User: The target is a DUF1566 domain-containing protein from Hyphomicrobiales.

Target sequence: MRSSILSTLFLSFLLPVSAHAACITPDGAGFVLQGDEATSREHGLTWKRCAIGMEWDAGAQTCSGAARDLGLNEAIDYAGTKGGGWRVPTGQELETLILDTCEGPKIDSVAFPNIAATDFGDGALFWTSSEAMPDMFYFFDFTNGFFDMHSQGFHLSVLLVKDSARR

Starting nanobody, numbered sequentially: QVKLQESGGGLVQPGESLTLSCAVSVRDFSKINLGWYRQAPGKQREMVASIYSDGSTRYLDSVKGRFTVSRDNTKNTVKLQMNSLKPEDTAIYYCNALLIENGDFVPYWGQGTQVTVSS

Computed backbone of the complex, before any changes:
């Protein structure tokens, strides 16, 4: 005598394809680029394309020179003297610039050319104005795209930001 | 609740080695960024070494080549191997975990462990 029928429960195991998000080739598409300024299409923010200490080269469409690393208070004072609403970004604001690039710094290098111009040492470290604890503030490392903390007296690079003009 | 517990500090002679260890009680340890910070008397706290969720590391320039940070995602520990210790390495060393909670950056600290390098 042959055995009874097993009810086979069809579990649809679609093995999840681990869609590891593909890395990105920078193309500037997230920004409206106008001279030395990059306006985010998504975040209501306008950025200087060059770090403090670098100069916009309109002929070459890039940033020339080297970033001038500053203590955080010095960077805030510098931004204040520039006027026009320019400021040191918050951590949340600077995080919007992090891009999982296939090569090079973890930022859109079409929009922000030459960020690694001071790339002796460990990478491109950029201040935020976001306080972690007294005297200690967050920064982002565009070498790897992670955030970390340092005492505000350490000298790091700065990208200035302002709120975009409303129309 | 996030908890960090450092161990392994002590008094050593110049040129000697120490290993600091930090036990971390946290959800999803493998997904968080961890680091070692130090504070000498009268100085600001400074980043010494960080190890990120992807295993990449970052070092203070003055300790590069002498110190090595590592993590064990099965034991939920982060370690700092300190070789060729110098008097200027004397400080309280703190373990740190950096989390994102409700869209905010949140640091969690251990109590610190003293490292003293005598002459």
């Amino acid at each position: 005598m042959r055995s009874s029928i097993l009810s086979t429960l069809f579990l649809s195991f679609l093995l999840p394809v681990s869609a590891h998000a593909a890395c990105i080739t920078p193309d500037g598409a997230g920004f409206v680029l106008q001279g030395d300024e990059a306006t985010s299409r998504e975040h209501g923010l306008t950025w200087k394309r060059c770090a403090i200490g670098m100069e916009w080269d309109a002929g070459a469409q890039t940033c020339s020179g080297a970033a001038r690393d500053l203590g955080l208070n010095e960077a805030i004072d510098y931004a204040g003297t520039k006027g026009g609403g320019w400021r040191v970004p918050t951590g949340q604001e600077l995080e919007t610039l992090i891009l999982d690039t296939c090569e090079g710094p973890k930022i859109d290098s079409v929009a922000f050319p030459n960020i690694a111009a001071t790339d002796f040492g460990d990478g491109a470290l950029f201040w935020t104005s976001s306080e972690a604890m007294p005297d200690m503030f967050y920064f982002f490392d565009f070498t790897n795209g992670f955030f970390d903390m340092h005492s505000q007296g350490f000298h790091l690079s700065v990208l200035l930001v302002k709120d975009s003009a409303r129309r | 609740q996030v908890k960090l517990q450092e161990s392994g500090g002590g008094l050593v002679q110049p040129g000697e080695s120490l290993t600091l260890s930090c036990a971390v009680s946290v959800r999803d340890f493998s997904k968080i960024n961890l680091g070692w910070y130090r504070q000498a008397p009268g100085k600001q706290r400074e980043m010494v070494a960080s190890i990120y969720s992807d295993g990449s590391t970052r070092y203070l320039d003055s300790v590069k080549g002498r110190f090595t940070v590592s993590r064990d995602n099965t034991k939920n520990t982060v370690k700092l191997q300190m070789n060729s210790l110098k008097p200027e390495d004397t400080a309280i060393y703190y373990c740190n975990a950096l989390l994102i909670e409700n869209g905010d950056f949140v640091p969690y600290w251990g109590q610190g462990t003293q490292v003293t390098v005598s002459s």

Model: The structures and binding effects described here may be plausible, but all are computed rather than measured.

User: The first candidate changes the nanobody by Y52V, Y59D and F105E. What happens?

Model: In CDR2, Y52 rests on the target's F146 and hydrogen-bonds to D148, while Y59 makes no lasting contact. In CDR3, F105 nestles among the target's G91, E95, Y138, F140 and F147. Predicted binding is greatly reduced, with no reliable placement. A carboxylate probably suits that aromatic pocket poorly, especially beside E95, though losing Y52 could also matter.

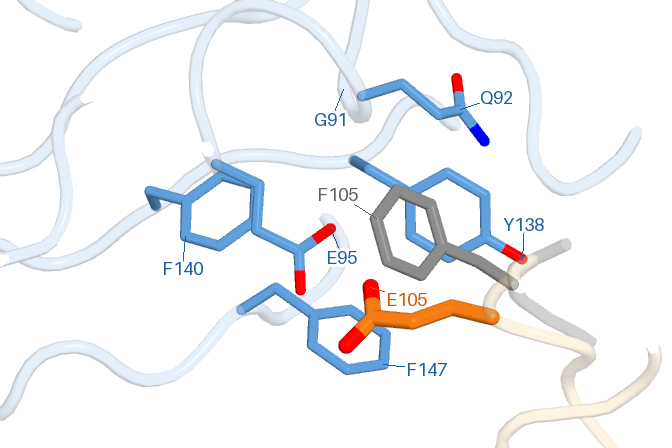
F105E overlaid on the earlier pose near target E95, Y138, F140 and F147, with the old side chain gray, the new orange and target residues blue. These views use one predicted model apiece and draw its polar contacts as dashes; the discussion ignores those that don't recur across predictions.

User: What about S50Y, R58I and F105G?

Model: S50 hydrogen-bonds to the target's D148, R58 leans on its L125, and F105 fills the aromatic pocket. The set is predicted to diminish binding sharply, and no dependable pose emerges. Glycine would empty the pocket and tyrosine might crowd D148, but the effects cannot be separated.

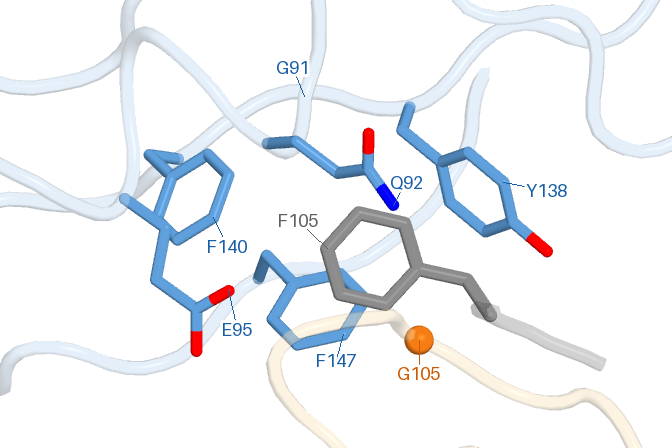
F105G with target E95, Y138, F140 and F147.

User: And S56Q, L99I and F105S?

Model: S56 grazes the target's N144 and F146, and L99 grazes F147, far less contact than F105 makes. Predicted binding is again much reduced, with the pose uncertain. Since the other two positions are peripheral, I suspect the small, polar serine cannot replace the ring at 105.

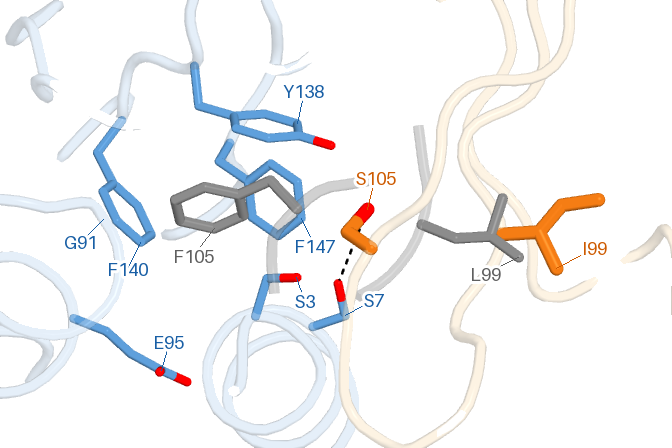
F105S and L99I with target E95, Y138, F140 and F147.

User: How do R58L, L99I and I100S fare?

Model: R58 lies against the target's L125, while in CDR3 L99 brushes its F147 and I100 packs against it. Predicted binding is improved, making this the running best. L58 reaches both L125 and F139, a greasy patch that plausibly suits leucine. That may outweigh the losses: I99 and S100 make no stable contact, binder L98 leaves F147 and D148, and binder G103 loses its backbone hydrogen bond to Q92.

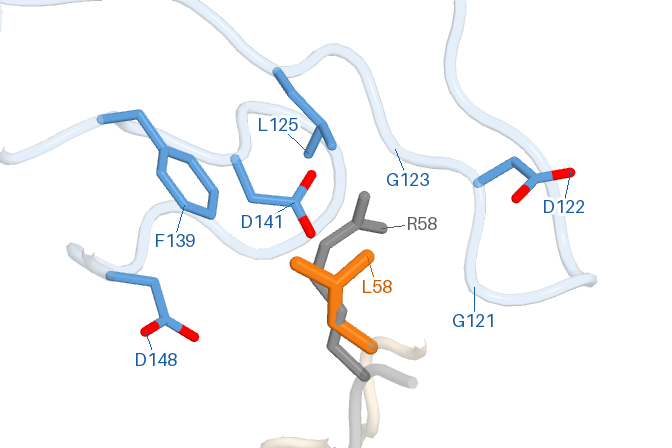
R58L with target L125, F139 and D141.

User: Building on that, what do Y52H, S56L and D104L do?

Model: Y52 contacts the target's F146 and hydrogen-bonds to D148, S56 skims N144 and F146, and D104 has no steady partner. Together the changes are predicted to diminish binding greatly. H52 keeps F146 but loses D148, while L56 meets N144 and L104 just reaches Q92. Histidine is probably too short to replace tyrosine's hydrogen bond.

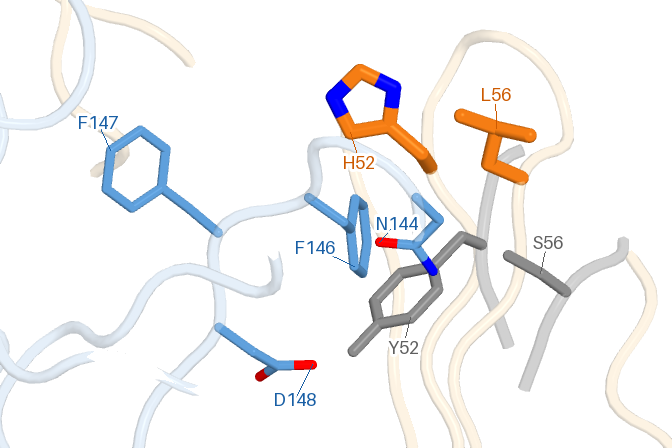
Y52H and S56L with target N144, F146 and D148.

User: Suppose the changes are L58T, N96G and F105L.

Model: L58 covers the target's L125 and F139, N96 brushes M149, and F105 contacts F147 while its backbone bonds to Y138. Predicted binding is essentially unchanged, so the running best stays. T58 trades F139 for hydrogen bonds to D141 and N144, and G96 loses contact. L105 keeps the backbone bond and packs against Y138 and F147, suggesting that another sizeable hydrophobic residue can serve there.

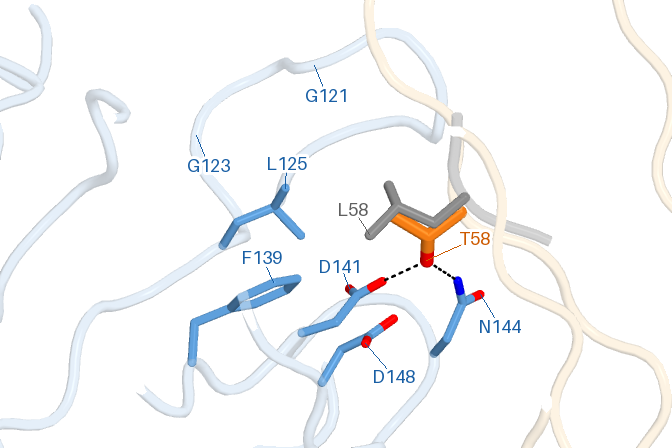
L58T with target L125, F139, D141 and N144.

User: What does D54N do alone?

Model: D54, in CDR2, sits against the target's F146. This change is predicted to boost binding and joins the running best. N54 keeps that contact, and binder S56 now settles against N144. A neutral amide is likely easier to hold beside an aromatic ring, on a surface that already carries the acidic D141 and D148.

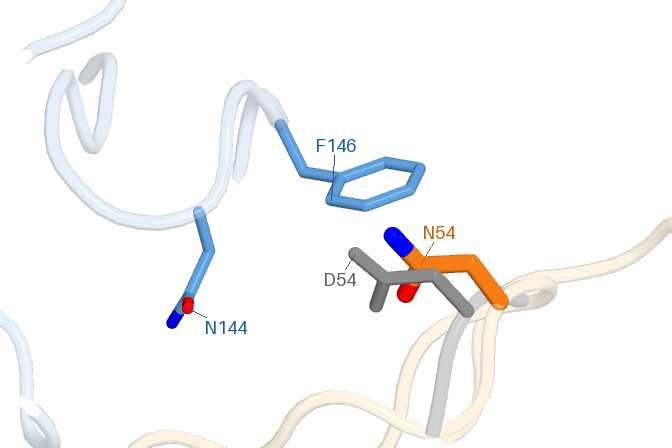
D54N with target N144 and F146.

User: Next come Y52G, L98Y and F105G.

Model: Y52 spans the target's N144, F146 and D148, L98 touches Y138, and F105 engages Y138 and F147. Predicted binding is drastically reduced, and the nanobody finds no convincing position. Stripping two aromatic side chains probably removes more than a tyrosine at 98 could restore.

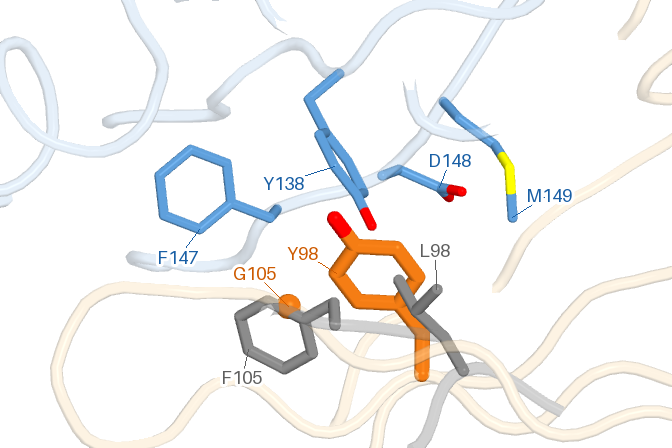
L98Y and F105G with target Y138, F147, D148 and M149.

User: How about S30D, L58R and V106Y?

Model: S30, in CDR1, has no regular contact, L58 lies on the target's L125 and F139, and V106 grazes Y138. The trio is predicted to diminish binding substantially. R58 forms a salt bridge with D141 but gives up F139, while positions 30 and 106 interact much as before. Binder N33 also loses F146. An exposed salt bridge may be poor compensation for lost hydrophobic packing.

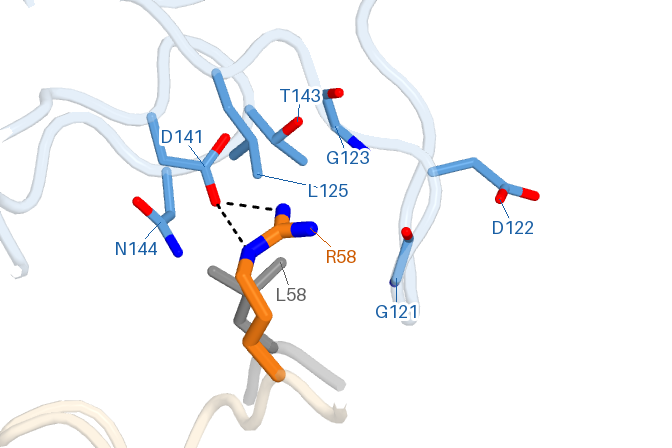
L58R with target L125, D141 and N144.

User: And Y52G with L58F and L98I?

Model: Y52 holds the target's N144, F146 and D148, L58 its L125 and F139, and L98 its Y138. Predicted binding is heavily reduced, leaving no trustworthy pose. Losing tyrosine's ring and hydroxyl is a likely cause, though phenylalanine may also fit badly at 58.

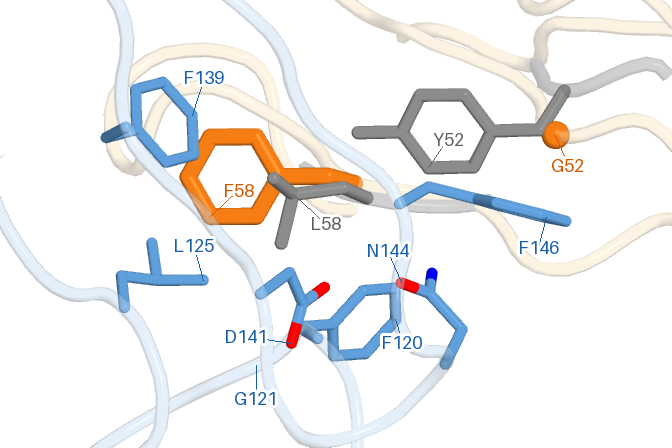
L58F and Y52G with target L125, F139, N144 and F146.

User: What follows from N33T, Y52Q and F105M?

Model: N33 and Y52 both contact the target's F146, Y52 also bonds to D148, and F105 lies against Y138 and F147. The result is a large reduction in predicted binding, without a settled pose. Methionine is hydrophobic like the tolerated leucine at 105, so my suspicion falls more on Y52Q, though nothing isolates it.

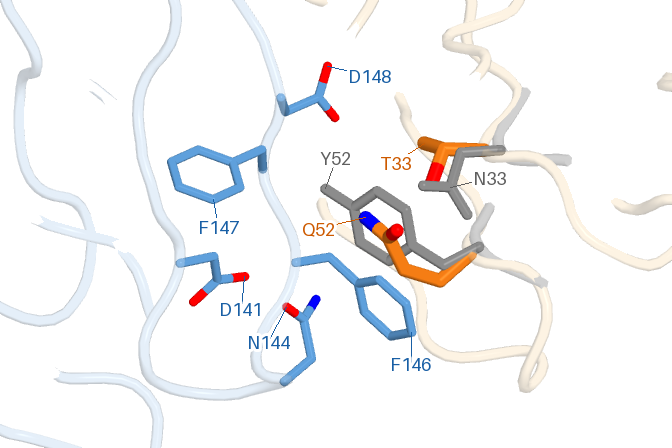
Y52Q and N33T with target N144, F146 and D148.

User: Consider N33A, L58R and E101V.

Model: N33 touches the target's F146, L58 its L125 and F139, and E101 nothing consistently. Predicted binding is strongly reduced. Neither A33 nor V101 holds a contact, and R58 again swaps F139 for the D141 salt bridge. That recurrence suggests arginine suits this site less well than leucine.

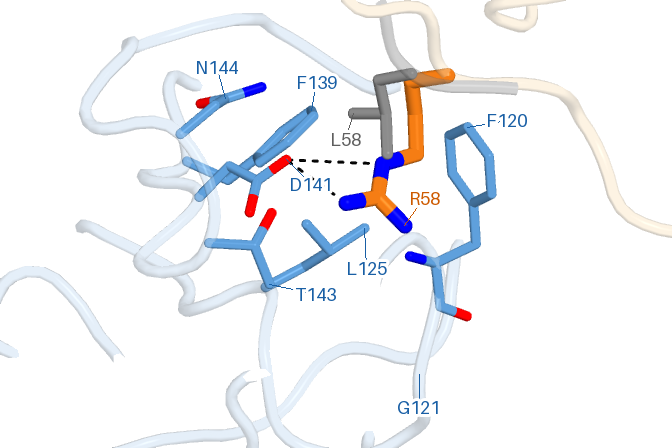
L58R with target L125, F139 and D141.

User: What of S53L, L58F and N96F?

Model: S53 skims the target's F146, L58 covers L125 and F139, and N96 rests on M149. These changes are predicted to diminish binding severely, and the placement becomes unreliable. All three add bulk, so crowding is plausible, but no contacts can identify the cause.

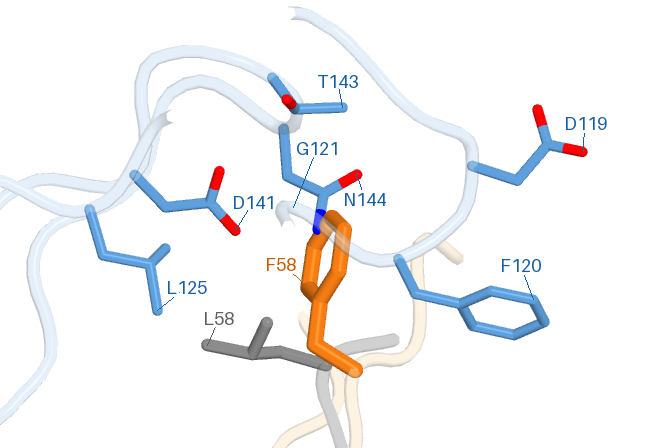
L58F overlaid on the earlier pose near target F120, L125 and D141.

User: And L58Q by itself?

Model: It replaces the leucine lying against the target's L125 and F139. Predicted binding is reduced. Q58 keeps L125 and hydrogen-bonds to D141, but loses F139. With nothing else changed, this suggests that the hydrophobic contact is worth more than that hydrogen bond. Threonine's two bonds, or its companion changes, may explain why it fared better.

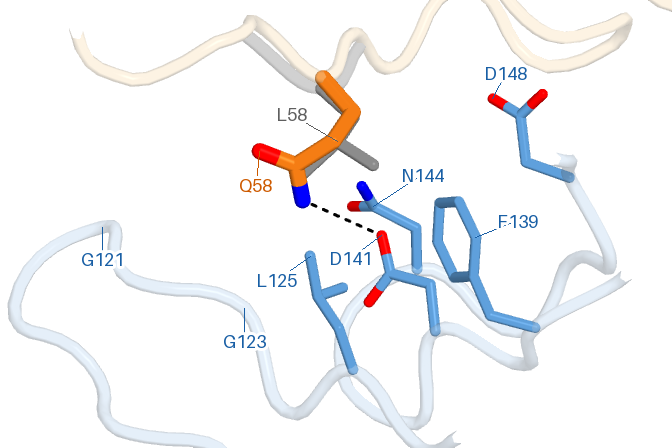
L58Q with target L125, F139 and D141.

User: What happens with I32Y, N33A and V106L?

Model: In CDR1, I32 has no stable contact and N33 touches the target's F146, while V106 in CDR3 brushes Y138. Predicted binding is improved, and all three enter the running best. Y32 and A33 hold no contacts, and L106 still only brushes Y138. Elsewhere, binder Q44, R45 and L98 gain the target's D135, M133 and F147 respectively, while contacts with N144 and one with M149 fade. The loops may settle differently, but the contacts offer no clear explanation.

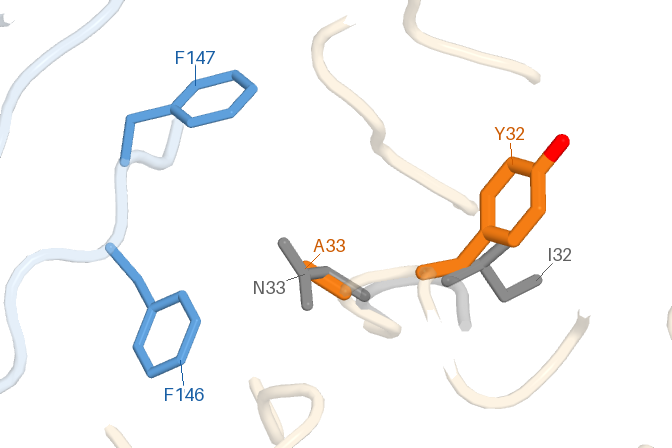
N33A and I32Y with target F146 and F147.

User: From there, how do Y52W, S53T and I99R do?

Model: Y52 packs against the target's F146 and hydrogen-bonds to D148, while S53 grazes F146 and I99 grazes F147. The combination is predicted to diminish binding greatly. W52 reaches F146 and F147 but loses D148, T53 loses contact, and R99 remains marginal. As with histidine, a ring without tyrosine's hydroxyl appears insufficient.

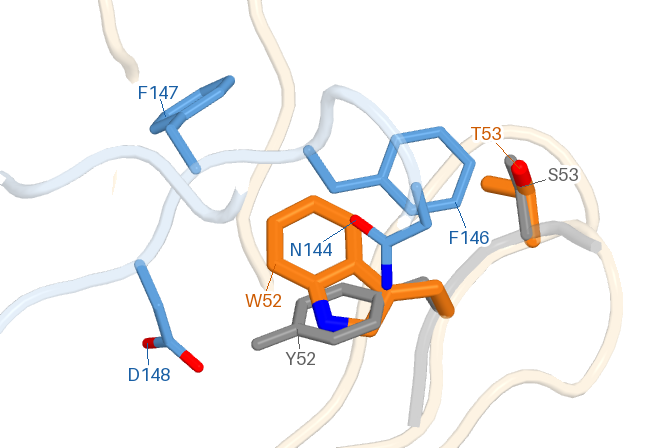
Y52W and S53T with target F146, F147 and D148.

User: And L58Y, S100K and D104Y?

Model: L58 sits on the target's L125 and F139, S100 now touches F147, and D104 skims Q92. Predicted binding is reduced. Y58 keeps L125 but exchanges F139 for F120, K100 keeps F147 and adds a salt bridge with E95, and Y104 has no steady partner. The larger ring may fit less snugly than leucine, though the changes are not tested separately.

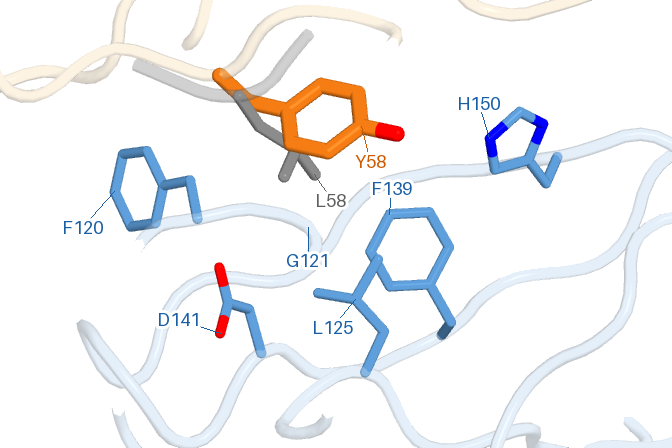
L58Y with target F120, L125 and F139.

User: Which design comes out best overall?

Model: The one carrying I32Y, N33A, D54N, R58L, L99I, I100S and V106L. Its predicted binding is greatly improved over the start, and its interface is modelled with confidence.

Final sequence: QVKLQESGGGLVQPGESLTLSCAVSVRDFSKYALGWYRQAPGKQREMVASIYSNGSTLYLDSVKGRFTVSRDNTKNTVKLQMNSLKPEDTAIYYCNALISENGDFLPYWGQGTQVTVSS

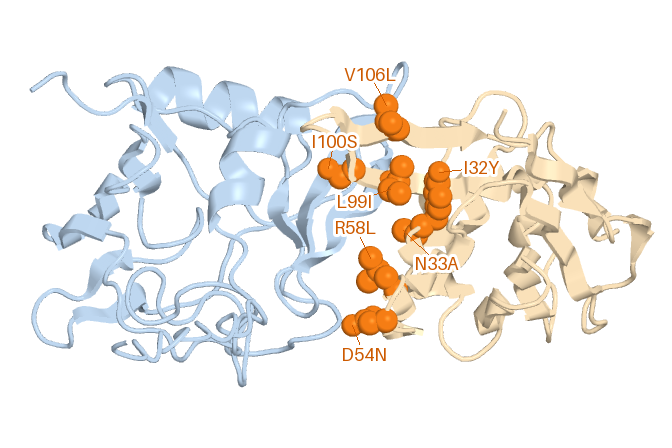
The final complex, with the target pale blue, the nanobody pale orange and side chains differing from the start as orange spheres.

User: What does this target want from a binder?

Model: The predictions favor hydrophobic packing supported by well-placed hydrogen bonds. Binder position 105 needs a sizeable nonpolar side chain by the target's Y138, F140 and F147: phenylalanine, or possibly leucine. Position 52 favors tyrosine, which covers F146 and joins binder Y37 and S50 in hydrogen-bonding to D148. Leucine suits 58, against L125 and F139, and neutral asparagine is preferred to aspartate at 54. Binder Y37, R45 and W109, never varied here, together cover the target's M133, M136 and M149.

The predictions argue against replacing Y52, against small or acidic residues at 105, and against long polar or aromatic residues at 58, although most of that evidence comes from combined changes. No candidate that adds a salt bridge improves predicted binding, so preserving the existing packing looks the better priority.